Designing a nanobody against a ChrR cupin-like domain protein

The target is a ChrR cupin-like domain protein from Gammaproteobacteria.

Target sequence: MIIPFMKENIKWSKTPFSGVEFCWLSEKTENGRTAILKFDDHAELPLHNHPGWEQIYVLEGRLQINSEIYKTNDFALIEGKTDHSILALEPSKYITISQIEGVNIIE

Starting nanobody, numbered sequentially: QVQLVESGGGLVQAGDSLRLSCAASGRTLGKYATAWFRQAPGKEREFVAAINWSGETTYYADSVRGRFTISKDNAKNTVNLRMNSLKSEDTAIYYCAAYVAYLDDEYRDEDDYQYWGQGTQVTVSS

Co-folded model of the target and the binder:
């Protein structure tokens, strides 16, 4: 069975982090769940980790993930329980696939 | 770190109302989805109700929809569950749970929750 999601159906929802919005592209499955995220210029997710892995594919813009800068078509696999932060160096979008949706904020 | 403490449990009769409170300390709940789960003796823990980080959106298990109301009080840093029209099948230990839900969903998966209270017993006698 193919479950489509067409770009015209993207509706941006707010997150608790200013300048960061998202839309679910899929339902949760045994293979994770896919979202698209949109970051305003200099919007950020603070240092955090997830219990499971996360895969990030950058669609546009420039994102600093920890010490590395990711641009259009760059990819990161973030293994479970790996601390990371995300800062948009310009307006940016990426697709993420997350195995488990929970977040642990690091102080 | 978030520390969660439930209160308000007790023994009541069928048809009664009860209000559970979940007090958070360590951090404010402004970035957290918060939920109530319950576990009856000999059964798996099950989802009851959730409220998103902003307090604007609530979710309910079908078994409690229309009878239970979850709400968030940011000034007191609490999440409350008002339980009306209680039934014997509502007897359980009720747990408050929270996690940072930066992507909004229905909050039903207990595996997403990082912080858990110790639980409060609700007993509904007929």
């Amino acid at each position: 069975m193919i479950i489509p999601f067409m770009k015209e159906n993207i509706k941006w929802s707010k997150t608790p982090f200013s300048g960061v919005e998202f839309c679910w592209l899929s339902e949760k499955t045994e293979n994770g769940r896919t979202a698209i995220l949109k970051f305003d210029d200099h919007a950020e997710l603070p240092l955090h980790n997830h219990p499971g892995w996360e895969q990030i594919y950058v669609l546009e813009g420039r994102l600093q993930i920890n010490s590395e800068i990711y641009k259009t078509n760059d990819f990161a696999l973030i293994e479970g329980k790996t601390d990371h932060s995300i800062l948009a160096l310009e307006p940016s979008k990426y697709i993420t696939i997350s195995q488990i949706e929970g977040v642990n904020i690091i102080e | 770190q978030v520390q969660l403490v439930e209160s308000g449990g007790g023994l009541v009769q069928a048809g009664d109302s009860l209000r559970l409170s979940c007090a958070a300390s360590g951090r404010t709940l402004g970035k957290y989805a918060t939920a109530w789960f319950r576990q009856a003796p000999g059964k798996e823990r099950e989802f009851v109700a959730a409220i998103n980080w902003s307090g604007e959106t609530t979710y309910y298990a079908d078994s409690v929809r229309g009878r239970f109301t979850i709400s968030k009080d940011n000034a007191k840093n609490t999440v409350n569950l008002r339980m009306n029209s209680l039934k014997s099948e509502d007897t359980a230990i009720y747990y408050c749970a929270a996690y940072v839900a930066y992507l909004d969903d229905e909050y039903r998966d207990e595996d997403d929750y990082q912080y858990w209270g110790q639980g409060t017993q609700v007993t509904v006698s007929s």

All structures and binding effects described here are predicted by computer, not measured at the bench.

Design 1. R27L in CDR1, with L103M and D112I in CDR3, gives a predicted loss against the starting nanobody. No reliable pose emerges, but originally L103 sits against target F22, W24 and L37, while R27 and D112 form salt bridges with target E107 and K28, respectively. Removing those charge pairs may be the cost.

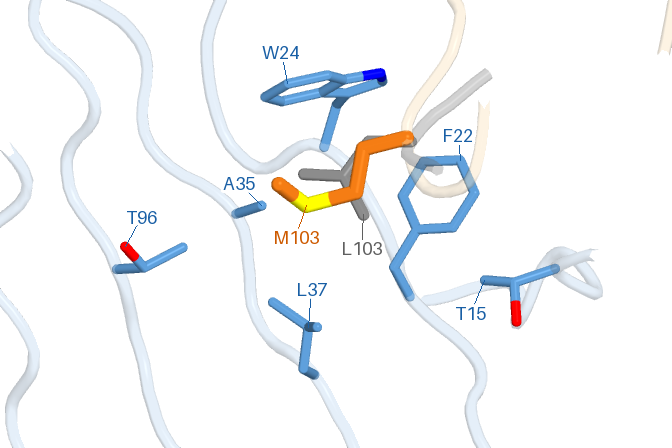
L103M near target F22, W24 and L37, with the old side chain gray, the new one orange and target residues blue. Each close-up shows one of several predicted models, with close polar atoms joined by dashes; only those that persist from model to model count as bonds in the text.

Design 2. Two CDR3 substitutions, Y99H and Y102N, bring a large predicted loss. In the starting nanobody, Y99 touches target G102, and Y102 lies among target F17, L45, H50 and V103. The new pose is uncertain, but a small, polar asparagine probably suits that largely hydrophobic patch poorly.

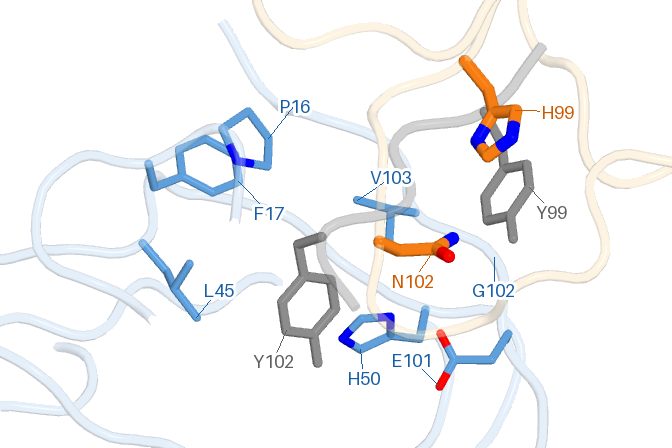
Y102N and Y99H with target F17, L45, H50, G102 and V103.

Design 3. L103M, D105G and D111P, all in CDR3, leave predicted binding about level. Methionine keeps leucine's partners and adds target A35, glycine removes a negative charge near target E101, and position 111 still only grazes target I100. Binder E106 now approaches the similarly charged target E27, perhaps offsetting any benefit.

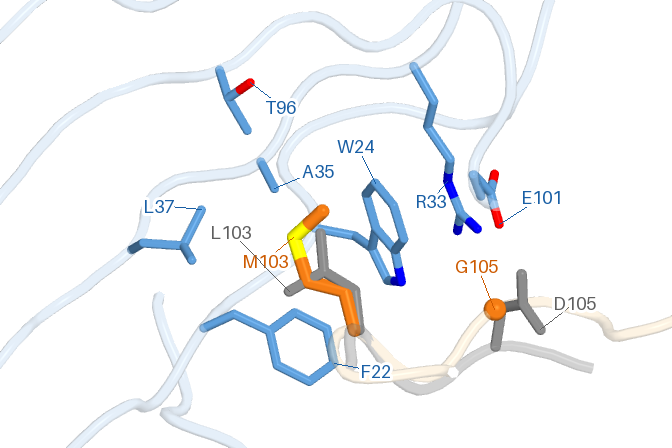
L103M and D105G beside target F22, W24, A35 and E101.

Design 4. Combining Y99H, D104N and D105F produces a large predicted loss. The original D104 rests on target F22 and hydrogen-bonds through its backbone to target W24. A bulky phenylalanine next door might disturb that arrangement, but without a dependable pose the cause stays open.

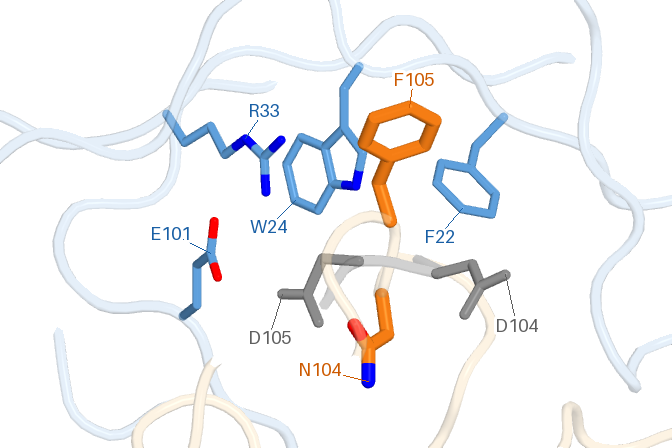
D104N and D105F near target F22, W24, R33 and E101.

Design 5. Y102R, D104S and D105G yield a predicted loss, so the starting nanobody remains the current lead. The variant cannot be placed with confidence. Arginine would bring a charge to target F17, L45 and V103, a plausible penalty, though serine could also weaken the contact with target F22.

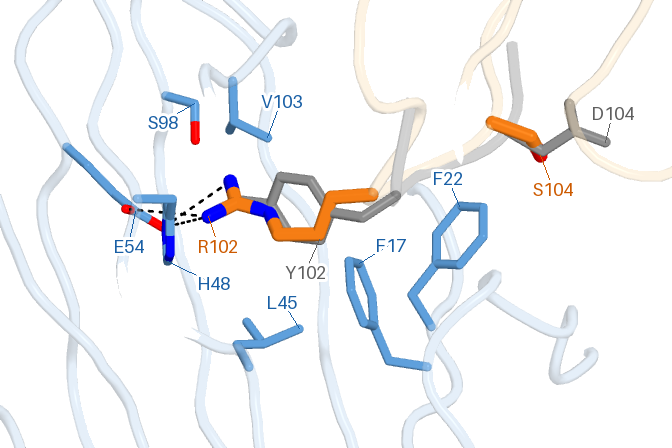
Y102R and D104S with target F17, F22, L45 and V103.

Design 6. Y102F with L103K gives a predicted gain and becomes the current lead. Lacking the hydroxyl, F102 keeps target F17, L45 and V103 and trades H50 for H48 and I105. K103 lies along target F22, W24 and A35 and forms a salt bridge with target E101. Lysine's hydrocarbon stem and charged tip may suit this mixed surface, though either substitution could drive the gain.

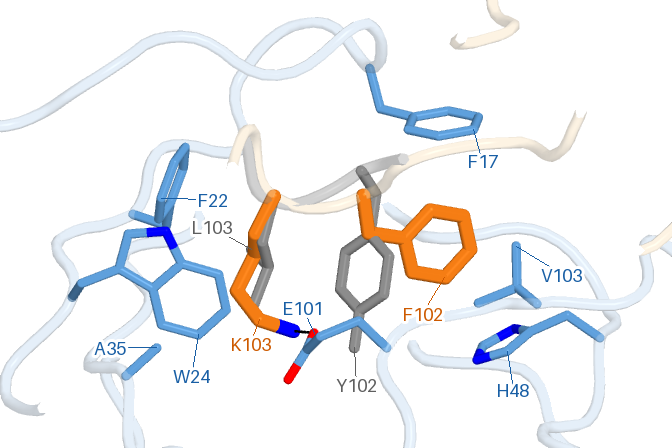
Y102F and L103K among target F17, F22, W24, H48 and E101.

Design 7. W53G in CDR2, paired with F102R, causes a large predicted loss. In the current lead, W53 covers target K14, T15 and P16, which glycine has no side chain to do. Arginine again puts charge at a hydrophobic position. Both could hurt, and the pose is unresolved.

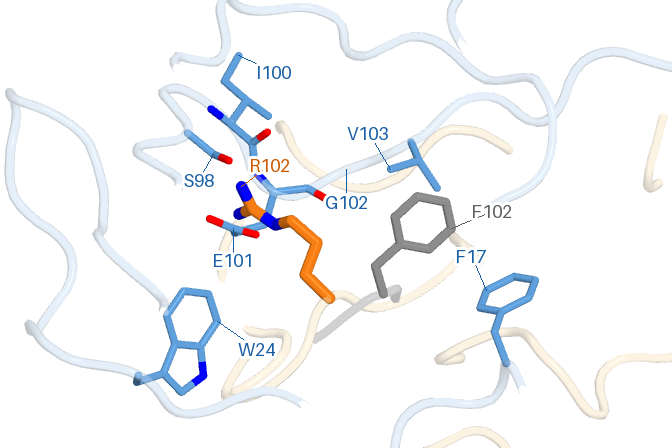
F102R laid onto the earlier design's pose, near target F17, W24, E101 and V103.

Design 8. With K31T in CDR1 and F102I and Q114K in CDR3, the prediction is essentially unchanged. T31 keeps target P16 but loses F17. I102 holds target L45, H48 and V103, exchanging F17 and I105 for T15, while K114 only brushes target N104. Binder K103 also loses its salt bridge. The current lead stays.

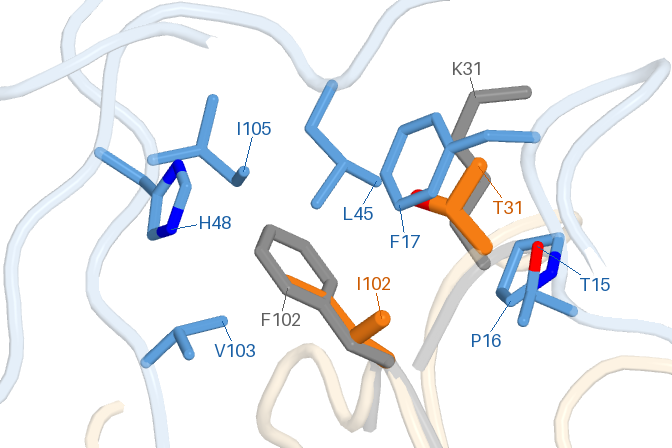
F102I and K31T beside target P16, F17, L45 and H48.

Design 9. F102I and Q114K, this time with D105T, deliver a large predicted gain, and all three carry forward. I102 contacts target L45, H48 and V103. Where D105 leaned on target W24, T105 hydrogen-bonds to target E101. K114 trades glutamine's packing on target N104 for a hydrogen bond to the backbone of target I105. The K103 salt bridge disappears, so it seems dispensable. A neutral hydroxyl plausibly suits the acidic neighbor, but this design also differs from design 8 in keeping K31, so threonine cannot take sole credit.

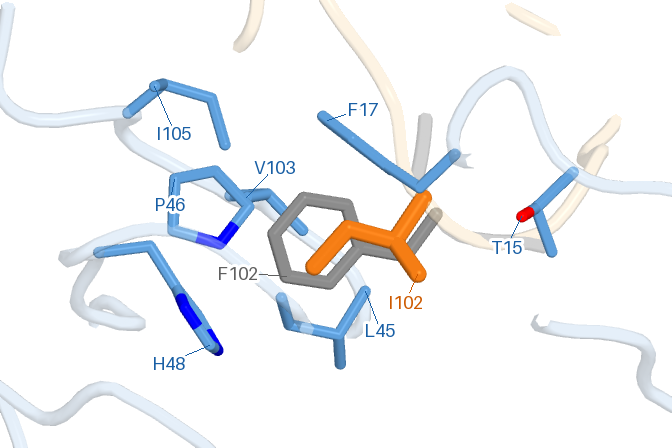
F102I with target F17, L45, H48 and V103.

Design 10. K31R and K103M make no appreciable predicted difference and are not kept. Arginine adds contact with target F17 and a hydrogen bond to the backbone of target P16. Methionine retains lysine's packing and reaches target L37, suggesting that a long side chain matters more here than charge.

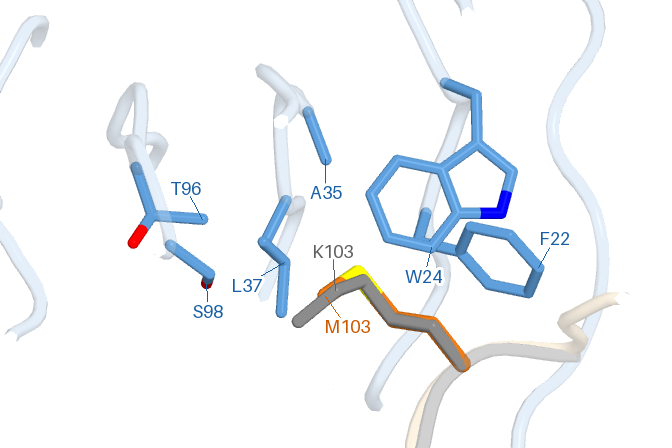
K103M near target F22, W24, A35 and L37.

Design 11. Y99L plus D104A results in a large predicted loss. Position 99 gives up a glancing contact with target V103, while A104 keeps the backbone hydrogen bond to target W24 and touches F22. These modest changes explain little, although binder K114 also loses its bond to target I105, hinting at a shifted loop.

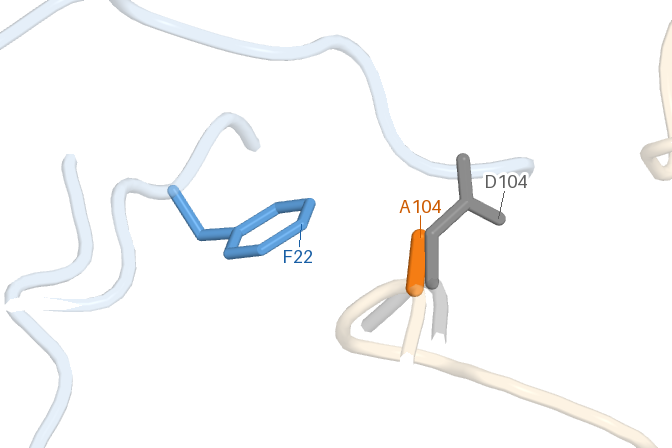
D104A beside target F22.

Design 12. G30S in CDR1, T57I in CDR2 and D111S in CDR3 produce a predicted gain, making this the current lead. None of these positions touches the target consistently before or after, so contacts do not explain the result.

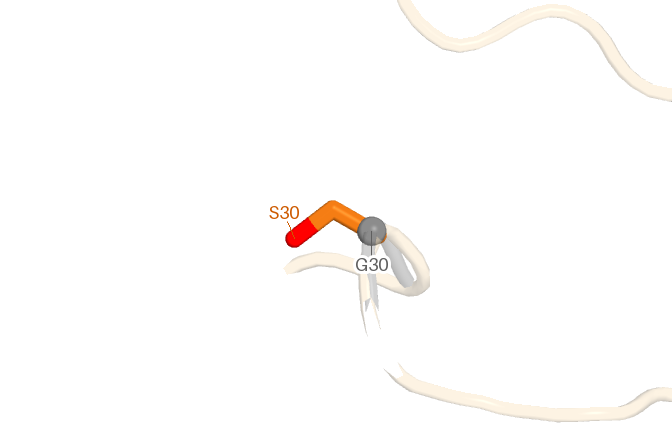
G30S, with no target residue close enough to draw.

Design 13. The CDR3 substitutions I102A, D104S and Y115L lead to a large predicted loss. There is no trustworthy pose, but alanine is probably too short to replace isoleucine against target L45, H48 and V103. Leucine also cannot supply the hydrogen bond that Y115 makes to target E107.

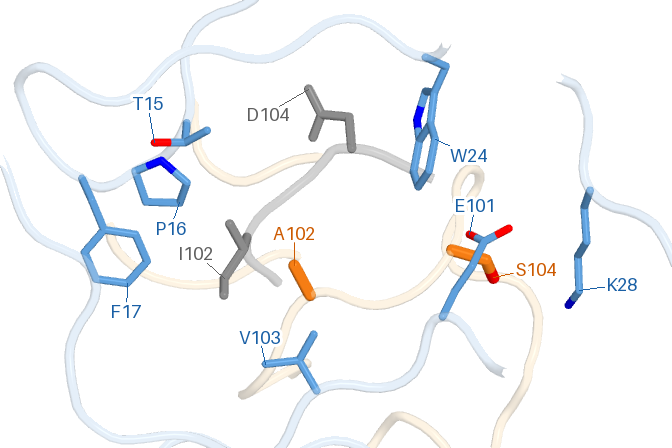
I102A and D104S laid onto the earlier design's pose, near target F17, W24 and V103.

Design 14. K31W in CDR1 and V100L in CDR3 together incur a large predicted loss. W31 spreads from target P16 onto F17 and I105. L100 leaves target F17 for V103, adding a hydrogen bond between their backbones. Meanwhile, binder K114 and Y115 lose their bonds to target I105 and E107, so the added bulk may displace more useful interactions.

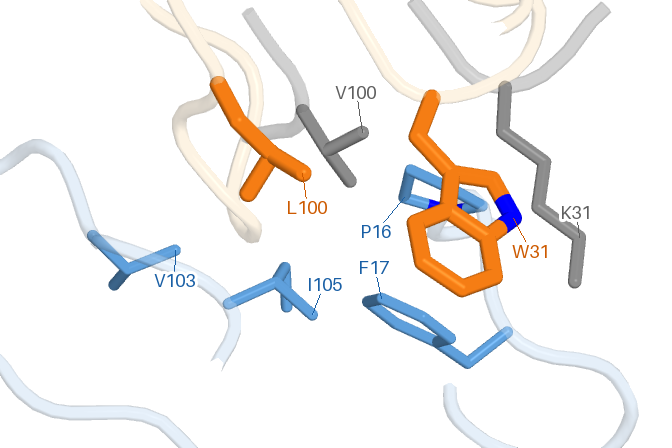
V100L and K31W among target P16, F17, V103 and I105.

Design 15. For K103S with T105H, the outcome is a large predicted loss. The binding geometry is uncertain. Serine lacks lysine's reach across target F22, W24 and A35, and histidine may not reproduce threonine's hydrogen bond to target E101.

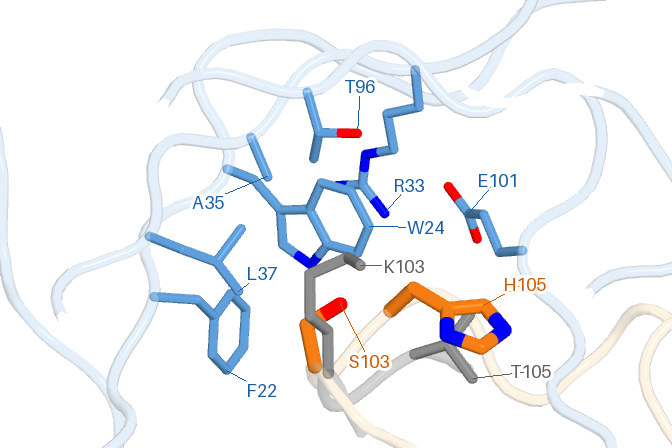
K103S and T105H with target F22, W24, A35 and E101.

Design 16. D104E and Y115R register a predicted loss. E104 preserves the backbone bond to target W24 and adds contact with F22. Despite its complementary charge, R115 fails to replace tyrosine's bond to target E107, and binder K114 lets go of target I105. Those missing bonds offer a likely explanation.

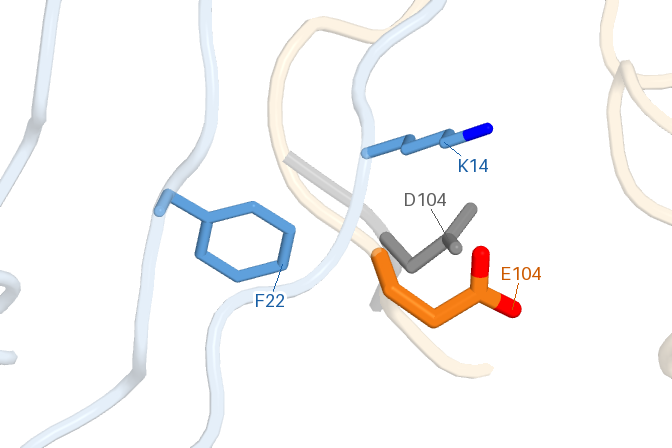
D104E near target K14 and F22.

Design 17. V100T alongside K103N brings a large predicted loss. T100 exchanges target F17 for V103, while N103 keeps target F22 and W24 but misses A35. Binder K114 again loses its bond to target I105. Both substitutions put polar groups against hydrophobic surfaces, which is probably unfavorable.

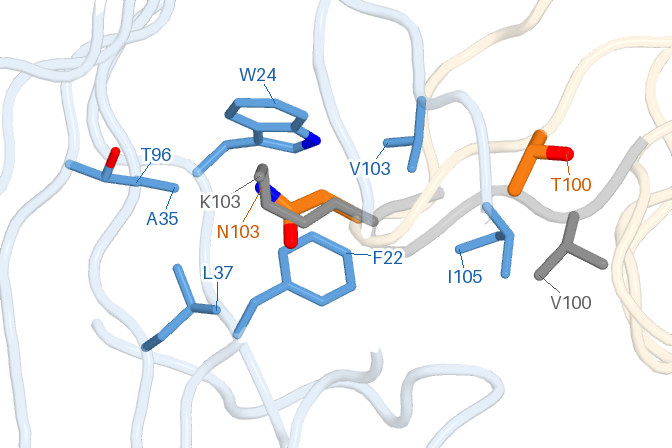
K103N and V100T beside target F22, W24, A35, V103 and I105.

Design 18. I102H and D104W give a large predicted loss. No convincing pose is found. Histidine may be too polar for target L45 and V103, and tryptophan could crowd the place where the binder's backbone meets target W24.

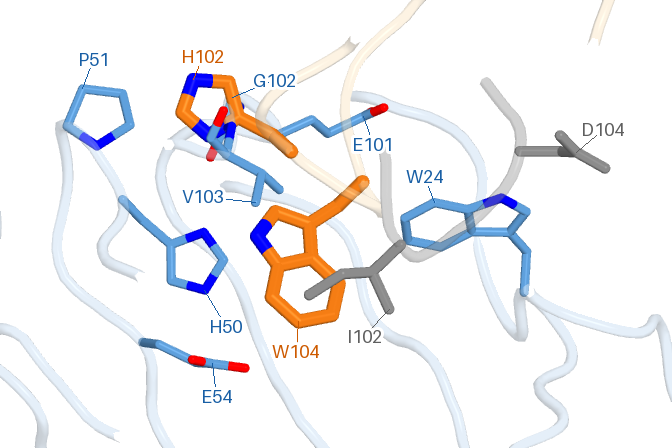
D104W and I102H laid onto the earlier design's pose, near target W24, H50 and V103.

The best overall is design 12, a large predicted gain over the start with a confidently modelled interface. It carries G30S, T57I, Y102I, L103K, D105T, D111S and Q114K.

Final sequence: QVQLVESGGGLVQAGDSLRLSCAASGRTLSKYATAWFRQAPGKEREFVAAINWSGEITYYADSVRGRFTISKDNAKNTVNLRMNSLKSEDTAIYYCAAYVAIKDTEYRDESDYKYWGQGTQVTVSS

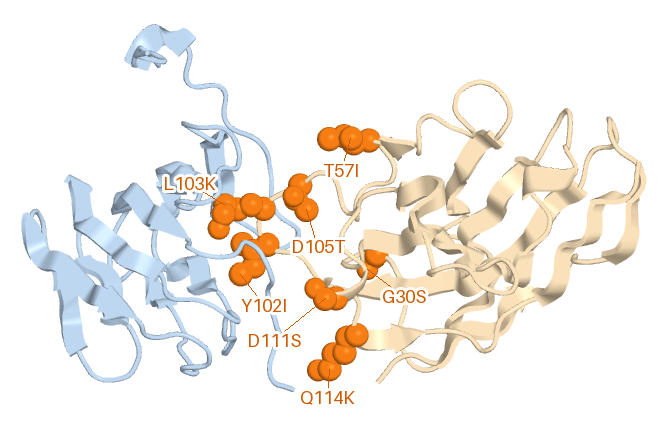
The final complex, with the target pale blue, the binder pale orange and side chains that differ from the start as orange spheres.

What does this target want? Because substitutions always come in groups, individual preferences are inferences. The predictions favor a CDR3 that covers the target's hydrophobic surfaces: valine at 100 against target F17 and I105, isoleucine or phenylalanine at 102 against target L45, H48 and V103, and a long lysine or methionine at 103 across target F22, W24 and A35.

Around that core, they favor hydrogen bonds from binder D104's backbone to target W24, T105 to target E101, K114 to target N104 and I105, and Y115 to target E107. The best design also retains binder K31 and W53 around target P16, and R27's salt bridge to target E107. The predictions discourage tiny, charged or strongly polar residues at 102, short polar ones at 103, and replacing Y99 or D104. Extra packing also appears to be a poor trade when it costs the hydrogen bonds at the end of CDR3.